Redesigning a nanobody against a DUF2622 protein

The target is a DUF2622 domain-containing protein from the Parcubacteria group, or possibly one domain of it: MKSYTVRIELQNSVLGDYEPLHAAMESAGFRKFIISDQGIKYKLPNGEYNISGNFDRATILSLSKNAVTTTNKNAEILVTESSGRTWANLKVIK

The binder starts as this nanobody, numbered sequentially along its chain: QVQLVESGGGLVQAGGTLKLSCAASGSISSIYSLAWYRQAPGKQRELVASIPSDGDTRYADSVKGRFTISKDNAENTLYLRMNSLKPEDTAVYYCKALRVLRSTVYDYWGQGTQVTVSS

Predicted structure:
Amino acid sequence: MKSYTVRIELQNSVLGDYEPLHAAMESAGFRKFIISDQGIKYKLPNGEYNISGNFDRATILSLSKNAVTTTNKNAEILVTESSGRTWANLKVIK
Amino acid sequence: QVQLVESGGGLVQAGGTLKLSCAASGSISSIYSLAWYRQAPGKQRELVASIPSDGDTRYADSVKGRFTISKDNAENTLYLRMNSLKPEDTAVYYCKALRVLRSTVYDYWGQGTQVTVSS
């Protein structure tokens, strides 16, 4: 079980271009939130995604690339395999 | 290869119910996630509901509480039960599958089924 943080920045985009990206990422099992050890969900910053699973970095990159194709935009994509995450000032969600 | 065939669309009055089906065939053992999308005339295709590999179903806000996604693994069929239909639900509804094989991701789309909700 590995955890990943993915940062995606669409190039030459307006805000509405991110809607299809968010939908495609969510459909692929990515979430725009992280869950604390106490089970509390926190919303990630825009362009940040969370996924956990028994996948390697190459597979997570491939899923992200596929999601980006739904936007018809080029994107910068960074996949980070996380050994831990900590944060400040993220909003709690239900 | 994966083939997806939607059915169950049609004309229905507002407040009505429809159940869409998506039959999957071919190389289905490596399907990672399944989803319903829709596209109304002049609008972008939008996610309606999905079942990712972790089984945690997701719904668009506009359909929460009215639509239910489910699957039957024995029949390799994805369903979308649509209750309390509104004219704004009028769209072509598409089934989508993501297939993961090693590090490569493939997506597959059905041909779509028309849902028309009259006022």
């Amino acid at each position: 079980m590995k955890s990943y943080t993915v940062r995606i920045e669409l190039q030459n985009s307006v805000l509405g271009d991110y809607e299809p990206l968010h939908a495609a990422m969510e459909s692929a099992g990515f979430r725009k939130f992280i869950i604390s050890d106490q089970g509390i969900k926190y919303k990630l910053p825009n362009g940040e995604y969370n996924i956990s699973g028994n996948f390697d970095r190459a597979t997570i990159l491939s899923l992200s690339k596929n999601a980006v194709t739904t936007t018809n935009k080029n994107a910068e994509i960074l996949v980070t395999e996380s050994s831990g995450r900590t944060w400040a000032n993220l909003k709690v969600i239900k | 290869q994966v083939q997806l065939v939607e059915s169950g669309g049609g004309l229905v009055q507002a407040g009505g119910t429809l159940k869409l089906s998506c039959a999957a065939s071919g190389s289905i053992s490596s399907i990672y996630s399944l989803a319903w999308y829709r596209q109304a005339p002049g609008k972008q295709r939008e996610l309606v509901a999905s079942i990712p590999s972790d089984g945690d179903t997701r719904y668009a806000d506009s359909v929460k509480g009215r639509f239910t996604i489910s699957k039957d693994n024995a029949e390799n069929t994805l369903y979308l039960r649509m209750n309390s239909l509104k004219p704004e639900d009028t769209a072509v509804y598409y089934c989508k599958a993501l297939r993961v094989l090693r590090s490569t991701v493939y997506d597959y789309w059905g041909q779509g089924t028309q849902v028309t909700v009259s006022s």

All structures and effects described here come from computational prediction, and real binding may differ.

Would A35S, in the binder's CDR1, be likely to weaken its hold on the target? Probably not: the predicted hold stays about the same. Alanine only grazes the target's S27, and serine makes no lasting contact, so there is little to lose. The starting design remains the parent sequence, the best so far and the base for the next replacement.

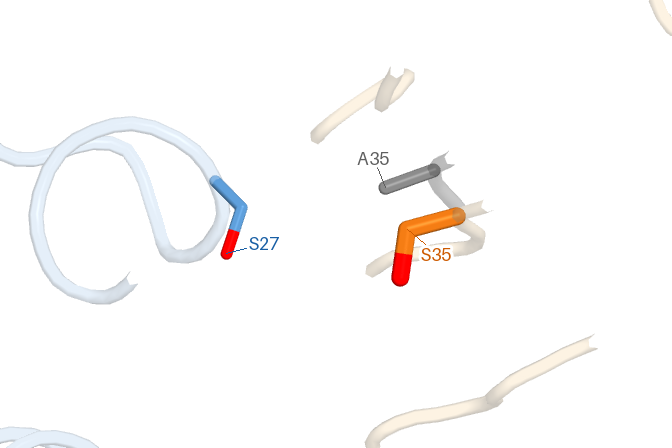
A35S near the target's S27, with the old side chain in gray, the new one in orange and target residues in blue. Only one of the repeated predictions is pictured each time, with dashes for its possible hydrogen bonds; only those that persist from model to model count as bonds in the text.

Which binds more strongly, a design with V105M or the parent sequence? The parent is predicted to. In CDR3, V105 rests against the target's helical residues S62, L63 and N66. With methionine there, the binder can no longer be placed reliably, which suggests that a longer side chain fits this spot poorly.

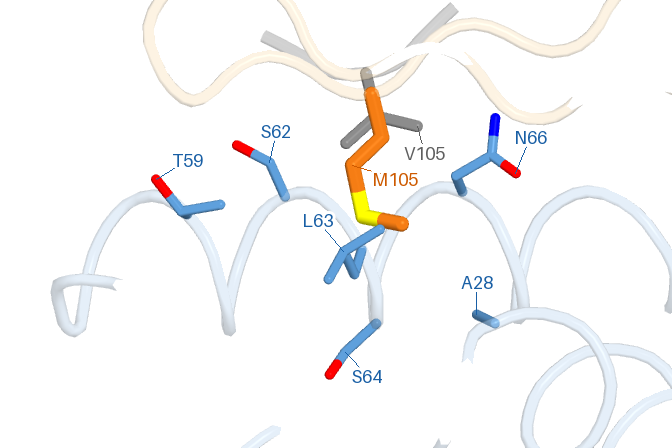
V105M overlaid on the earlier pose, near target residues S62, L63 and N66.

Does S50T/K96R/D107S help or hurt binding? It is predicted to hurt. The binder's S50, in CDR2, lies against the target's S27, while in CDR3, K96 skims the target's N66 and T70, and D107 skims N66. The new design's position on the target is uncertain, and no single replacement can be blamed.

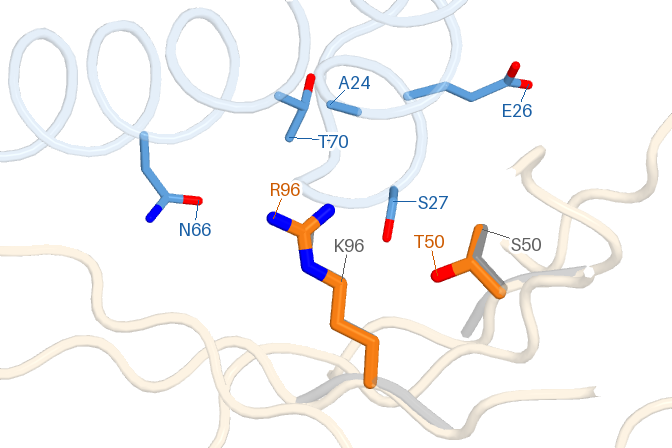
K96R and S50T overlaid on the earlier pose, near target residues S27, N66 and T70.

Is A35L/V105F/D107W likely to loosen the binder's grip? Yes, a looser grip is expected, and no dependable binding arrangement emerges. All three replacements add bulk, two where contact was faint and one where valine already met the target's S62, L63 and N66. Crowding is a plausible cause, though its source is unresolved.

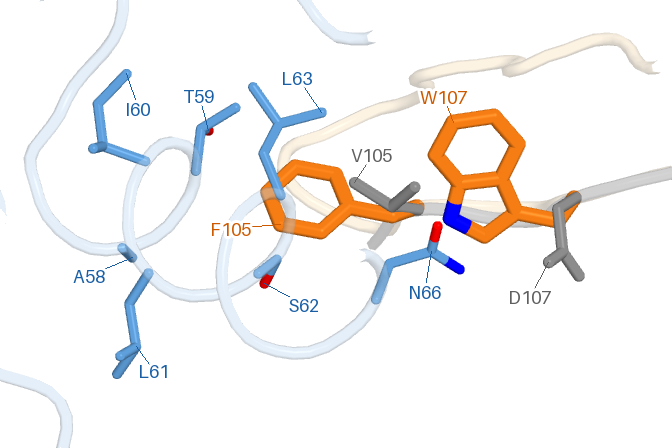
V105F and D107W overlaid on the earlier pose, near target residues S62, L63 and N66.

How does Y32W/S103H/V105W compare with the parent sequence? The parent appears to be the stronger binder. Its Y32, in CDR1, hydrogen bonds to the backbone of the target's A28 and leans on A28, F55 and L63. Its S103, in CDR3, sits against the target's A58 and uses its backbone to hydrogen bond to S62. Enlarging both along with V105 leaves the pose unsettled, so the new contacts cannot be read.

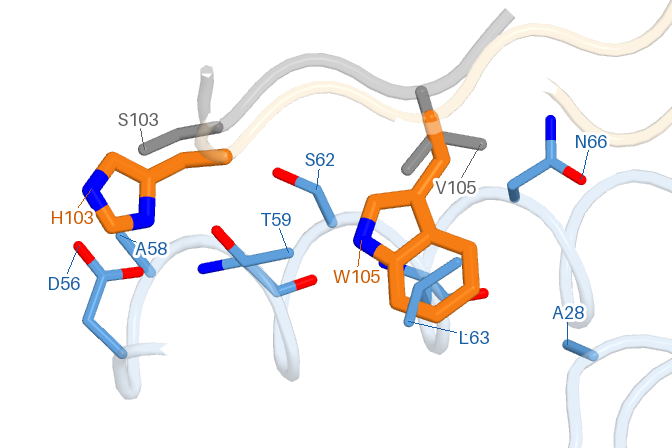
V105W and S103H overlaid on the earlier pose, near target residues A58, S62, L63 and N66.

Is P52F/S103T good or bad for binding? Very good, according to the prediction. In CDR2, proline touched only the target's G29, whereas phenylalanine covers S27, A28 and G29. Such small residues leave the backbone exposed, a surface that may suit a flat ring. T103 keeps serine's contacts, and the binder's R58 gains a hydrogen bond to the backbone of the target's F30. The replacements share the credit, and this design becomes the parent sequence.

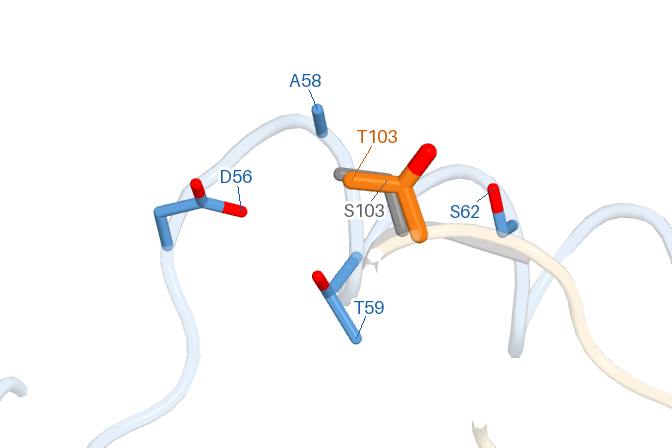
S103T beside target residues D56, A58, T59 and S62.

Would Y32W alone compromise the hold? That is unlikely, as the modelled hold is about the same. Tryptophan preserves the hydrogen bond to the target's A28 backbone and the contacts with A28, F55 and L63, and also reaches T59. The binder's K96 picks up a hydrogen bond to the target's S27. The site seems to accept either large aromatic, but extra contacts bring no clear gain, so tyrosine stays.

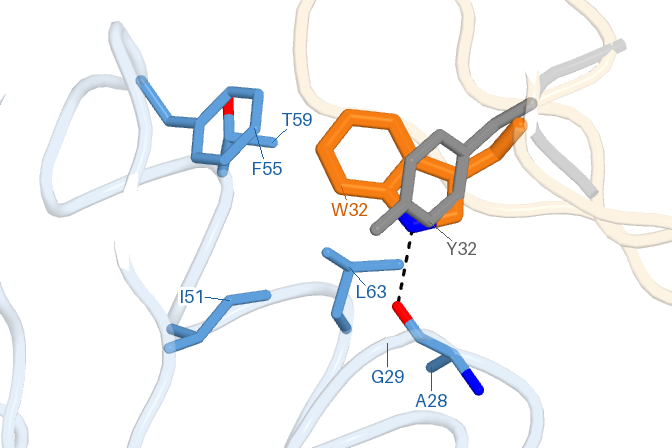
Y32W among target residues A28, F55, T59 and L63.

Which is the stronger binder, F52V/R58Q/L98V or the parent sequence? The parent, by a wide predicted margin. Its R58, in CDR2, forms a salt bridge with the target's E26 and hydrogen bonds to the backbone of G29 and F30, while glutamine merely rests on R31. V52 hardly reaches the patch that phenylalanine covered, and V98, in CDR3, gives up leucine's contact with the target's A28. All three side chains shrink, and each may contribute to the loss.

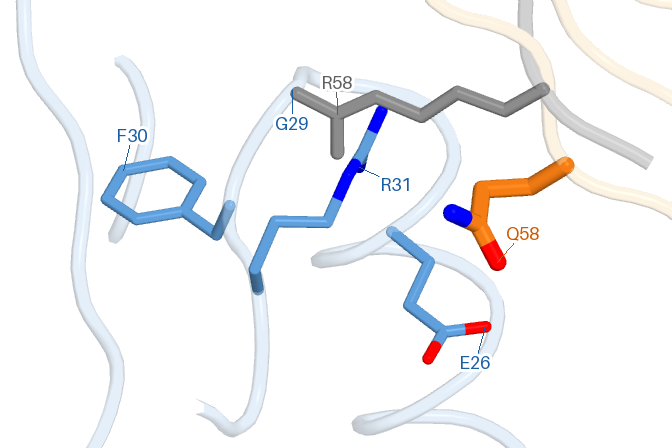
R58Q beside target residues E26, G29, F30 and R31.

Does L98R hurt or help? It hurts in the prediction. Arginine trades leucine's nonpolar contact with the target's A28 for a hydrogen bond to N66. The binder's Y32, L47 and F52 also lose contact with the target's A28, E26 and S27, respectively. The new polar bond apparently cannot repay the looser fit along this helix.

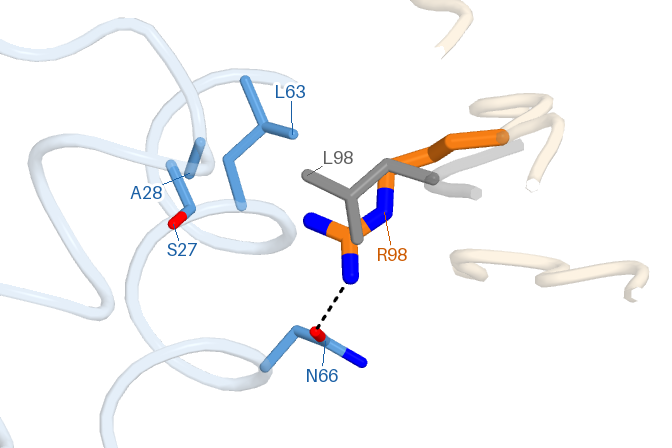
L98R near target residues S27, A28, L63 and N66.

Might D107L weaken the binder's hold? Yes, it is expected to. In the current parent sequence, D107 hydrogen bonds to the target's N66. Leucine still touches that asparagine but cannot bond with its amide, so a polar partner seems preferable here.

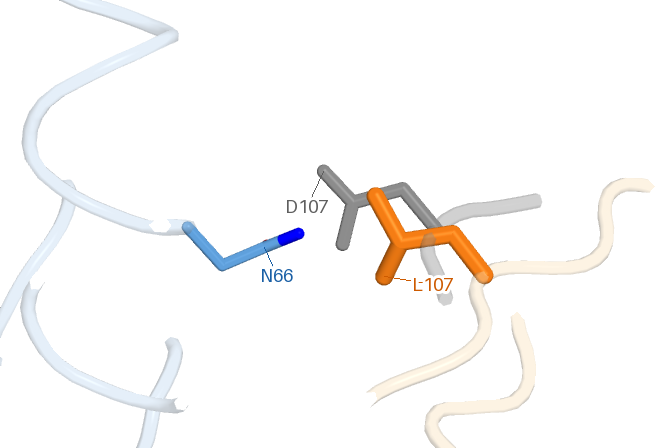
D107L beside the target's N66.

How does V105F alone rank against the parent sequence? The parent is predicted to bind far more strongly. Valine's contacts with the target's S62, L63 and N66 give way to a complex that cannot be modelled with confidence. As with methionine, the likely trouble is too much side chain against the helix.

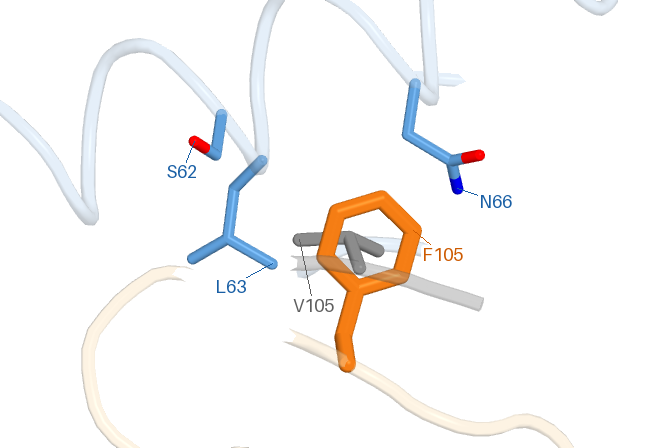
V105F beside target residues S62, L63 and N66.

Does Y32D improve or impair binding? It is predicted to impair it severely. Tyrosine bonds to the target's A28 backbone and lies against the nonpolar A28, F55 and L63, while the aspartate design finds no reliable placement. A short, charged side chain is probably a poor substitute for a ring on this greasy patch.

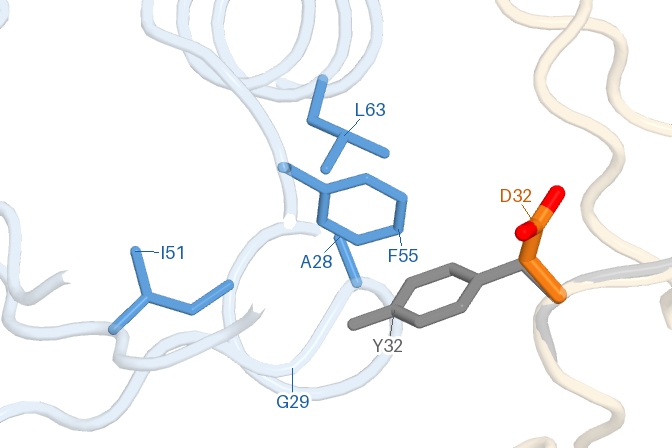
Y32D overlaid on the earlier pose, near target residues A28, F55 and L63.

Would A35S, now on top of P52F/S103T, compromise the hold? No, the predicted hold tightens. Alanine and serine both just brush the target's S27, so the contacts do not explain the gain. The same replacement was neutral earlier, a hint that its surroundings matter. This design becomes the parent sequence.

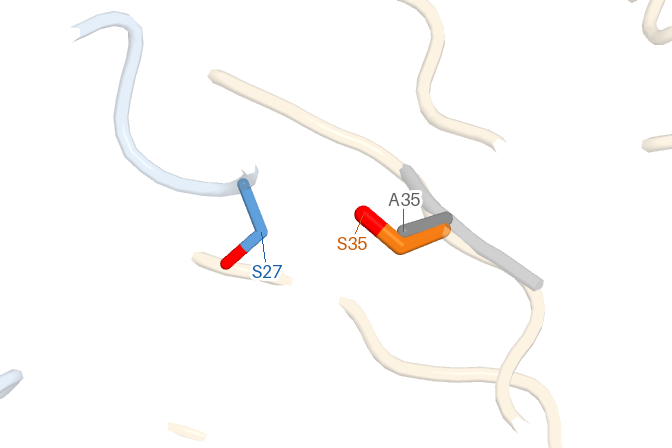
A35S near the target's S27.

Which holds the target better, R58Y/T103S or the parent sequence? The parent is computed to be much stronger. Tyrosine lies against the target's E26 and R31 but loses arginine's salt bridge to E26 and its bonds to the backbone of E26, G29 and F30. The binder's D56 also loses its salt bridge with the target's R31. S103 swaps contact with the target's A58 for a hydrogen bond to T59. The lost polar network is a likely cause, though the two effects cannot be separated.

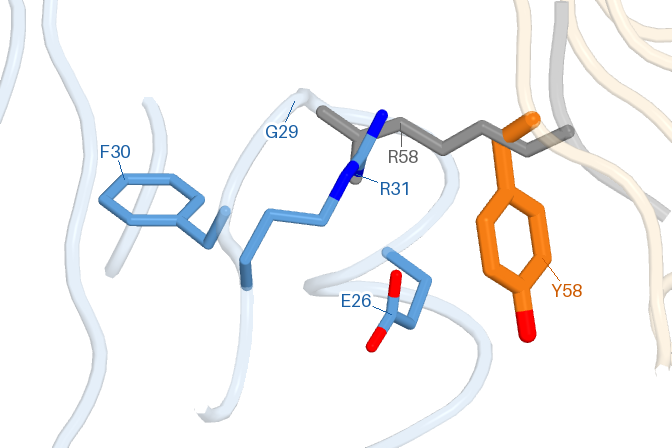
R58Y beside target residues E26, G29, F30 and R31.

Is Y32K/R102Y a help or a hindrance? A major hindrance, the prediction says. Lysine replaces the ring that met the target's A28 and F55, while R102, in CDR3, had bonded to the target's T59 through its own backbone. The resulting pose is too uncertain to interpret. A charge at binder position 32 may again be unwelcome, but R102Y could also contribute.

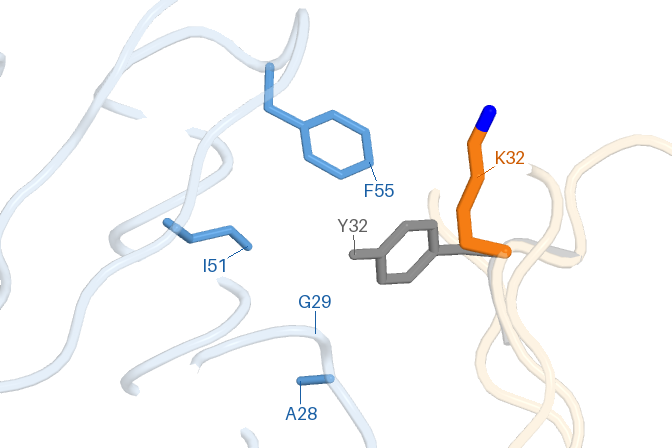
Y32K overlaid on the earlier pose, near target residues A28, G29, I51 and F55.

Is S50T/F52L/Y106L likely to loosen the grip? No, a firmer grip is expected. Threonine, with its extra methyl group, settles against the target's S27, which serine had been only grazing. L52 keeps just the contact with the target's G29, and binder position 106 has no lasting contact before or after. Which replacement helps is unclear, but a ring at 52 is evidently dispensable. All three pass into the parent sequence.

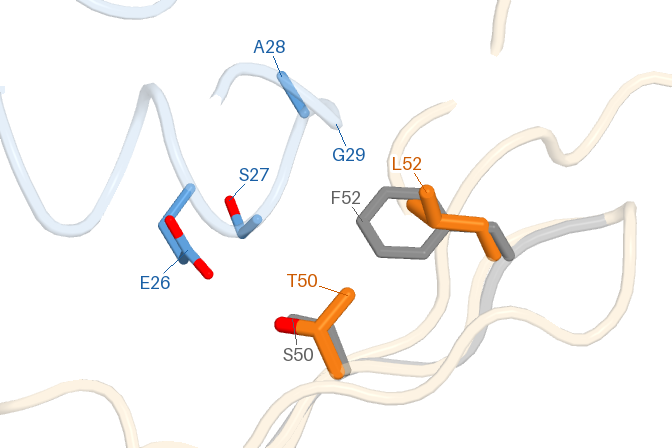
F52L and S50T beside target residues E26, S27, A28 and G29.

Where does L98I/V105P stand against the parent sequence? Far below it in predicted binding. Both new residues touch the same target residues as before, and the binder's Y37 gains a contact with the target's S27. However, the binder's R102 loses its backbone bond to the target's T59, and T103 slips off A58. Proline's constrained backbone may distort CDR3, although isoleucine's different branching could matter too.

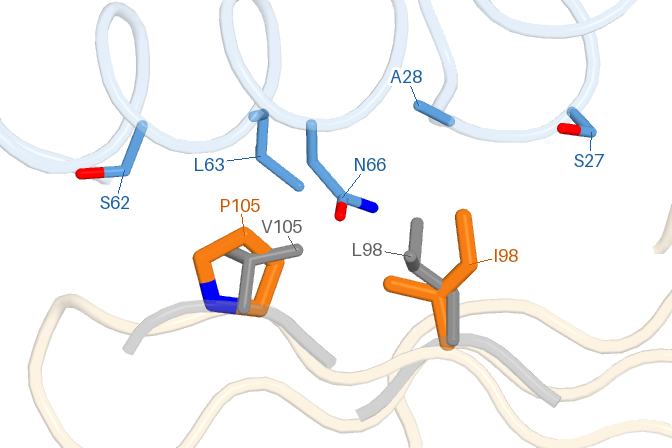
V105P and L98I near target residues A28, S62, L63 and N66.

Does R58Y/T103D help or hurt? It hurts greatly in the prediction. Y58 retains only a contact with the target's R31, giving up the salt bridge and backbone bonds. D103 keeps threonine's contacts but brings a charge beside the target's nonpolar A58, and the binder's V100 leaves the target's F55. Every design lacking R58 has fared badly, which points to its importance, although it is never replaced alone.

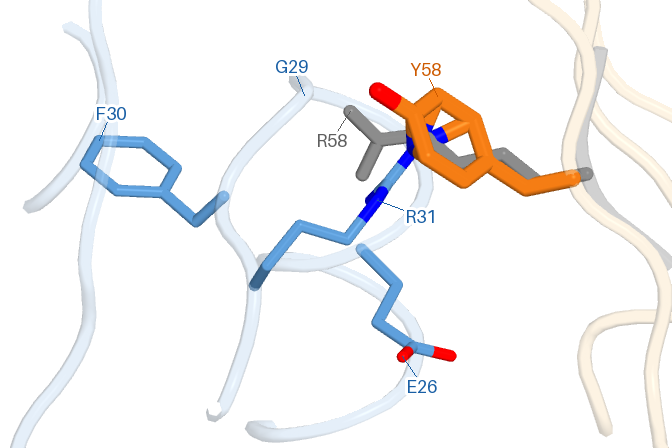
R58Y near target residues E26, G29, F30 and R31.

Would Y32N/L98Y/T103L compromise the hold? Yes, the predicted hold is far weaker. The design removes the ring from the target's A28 and F55 and puts larger side chains against A28 and A58. No trustworthy pose results, so the blame cannot be divided, and the parent sequence stands.

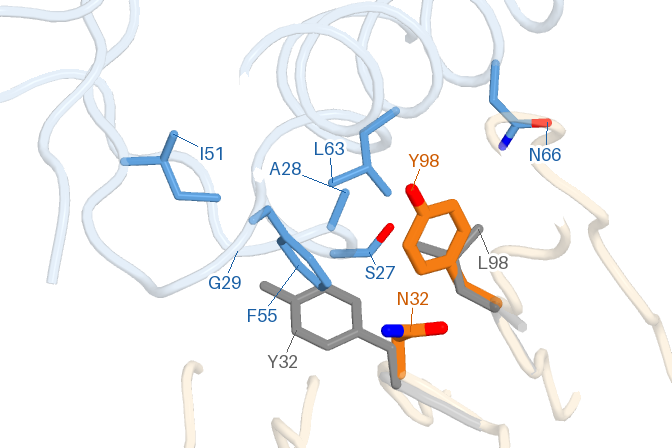
L98Y and Y32N overlaid on the earlier pose, near target residues S27, A28, F55 and L63.

The best design overall carries A35S/S50T/P52L/S103T/Y106L relative to the start, and is predicted to bind far better, with a confidently modelled interface: QVQLVESGGGLVQAGGTLKLSCAASGSISSIYSLSWYRQAPGKQRELVATILSDGDTRYADSVKGRFTISKDNAENTLYLRMNSLKPEDTAVYYCKALRVLRTTVLDYWGQGTQVTVSS

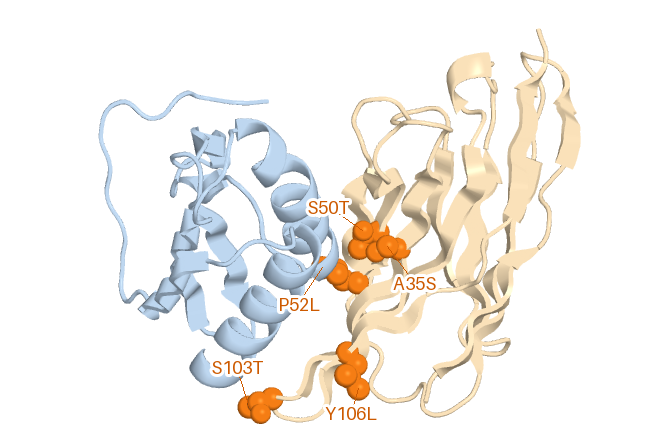
The final complex, with the target in pale blue, the binder in pale orange and side chains that differ from the start as orange spheres.

The predictions favor a binder that covers the target's A28 and F55 with a large aromatic at position 32, tyrosine or tryptophan, and keeps leucine at 98 against A28. Along the target's S27 to G29, they favor threonine at binder position 50 and leucine or phenylalanine at 52, backed by serine at 35, though the gains at 50 and 52 come only in combinations. Around the target's E26 to R31, they favor the binder's R58 for its salt bridge and backbone bonds, with D56 pairing with R31.

Against the target's A58 to N66 helix, the modelled preference is for compact CDR3 side chains, threonine at 103 and valine at 105, with aspartate at 107 as a polar neighbor for N66. The choices to avoid, on these predictions, are bulk at 105 and probably proline too, small or charged residues at 32, arginine at 98, leucine at 107 and the loss of R58.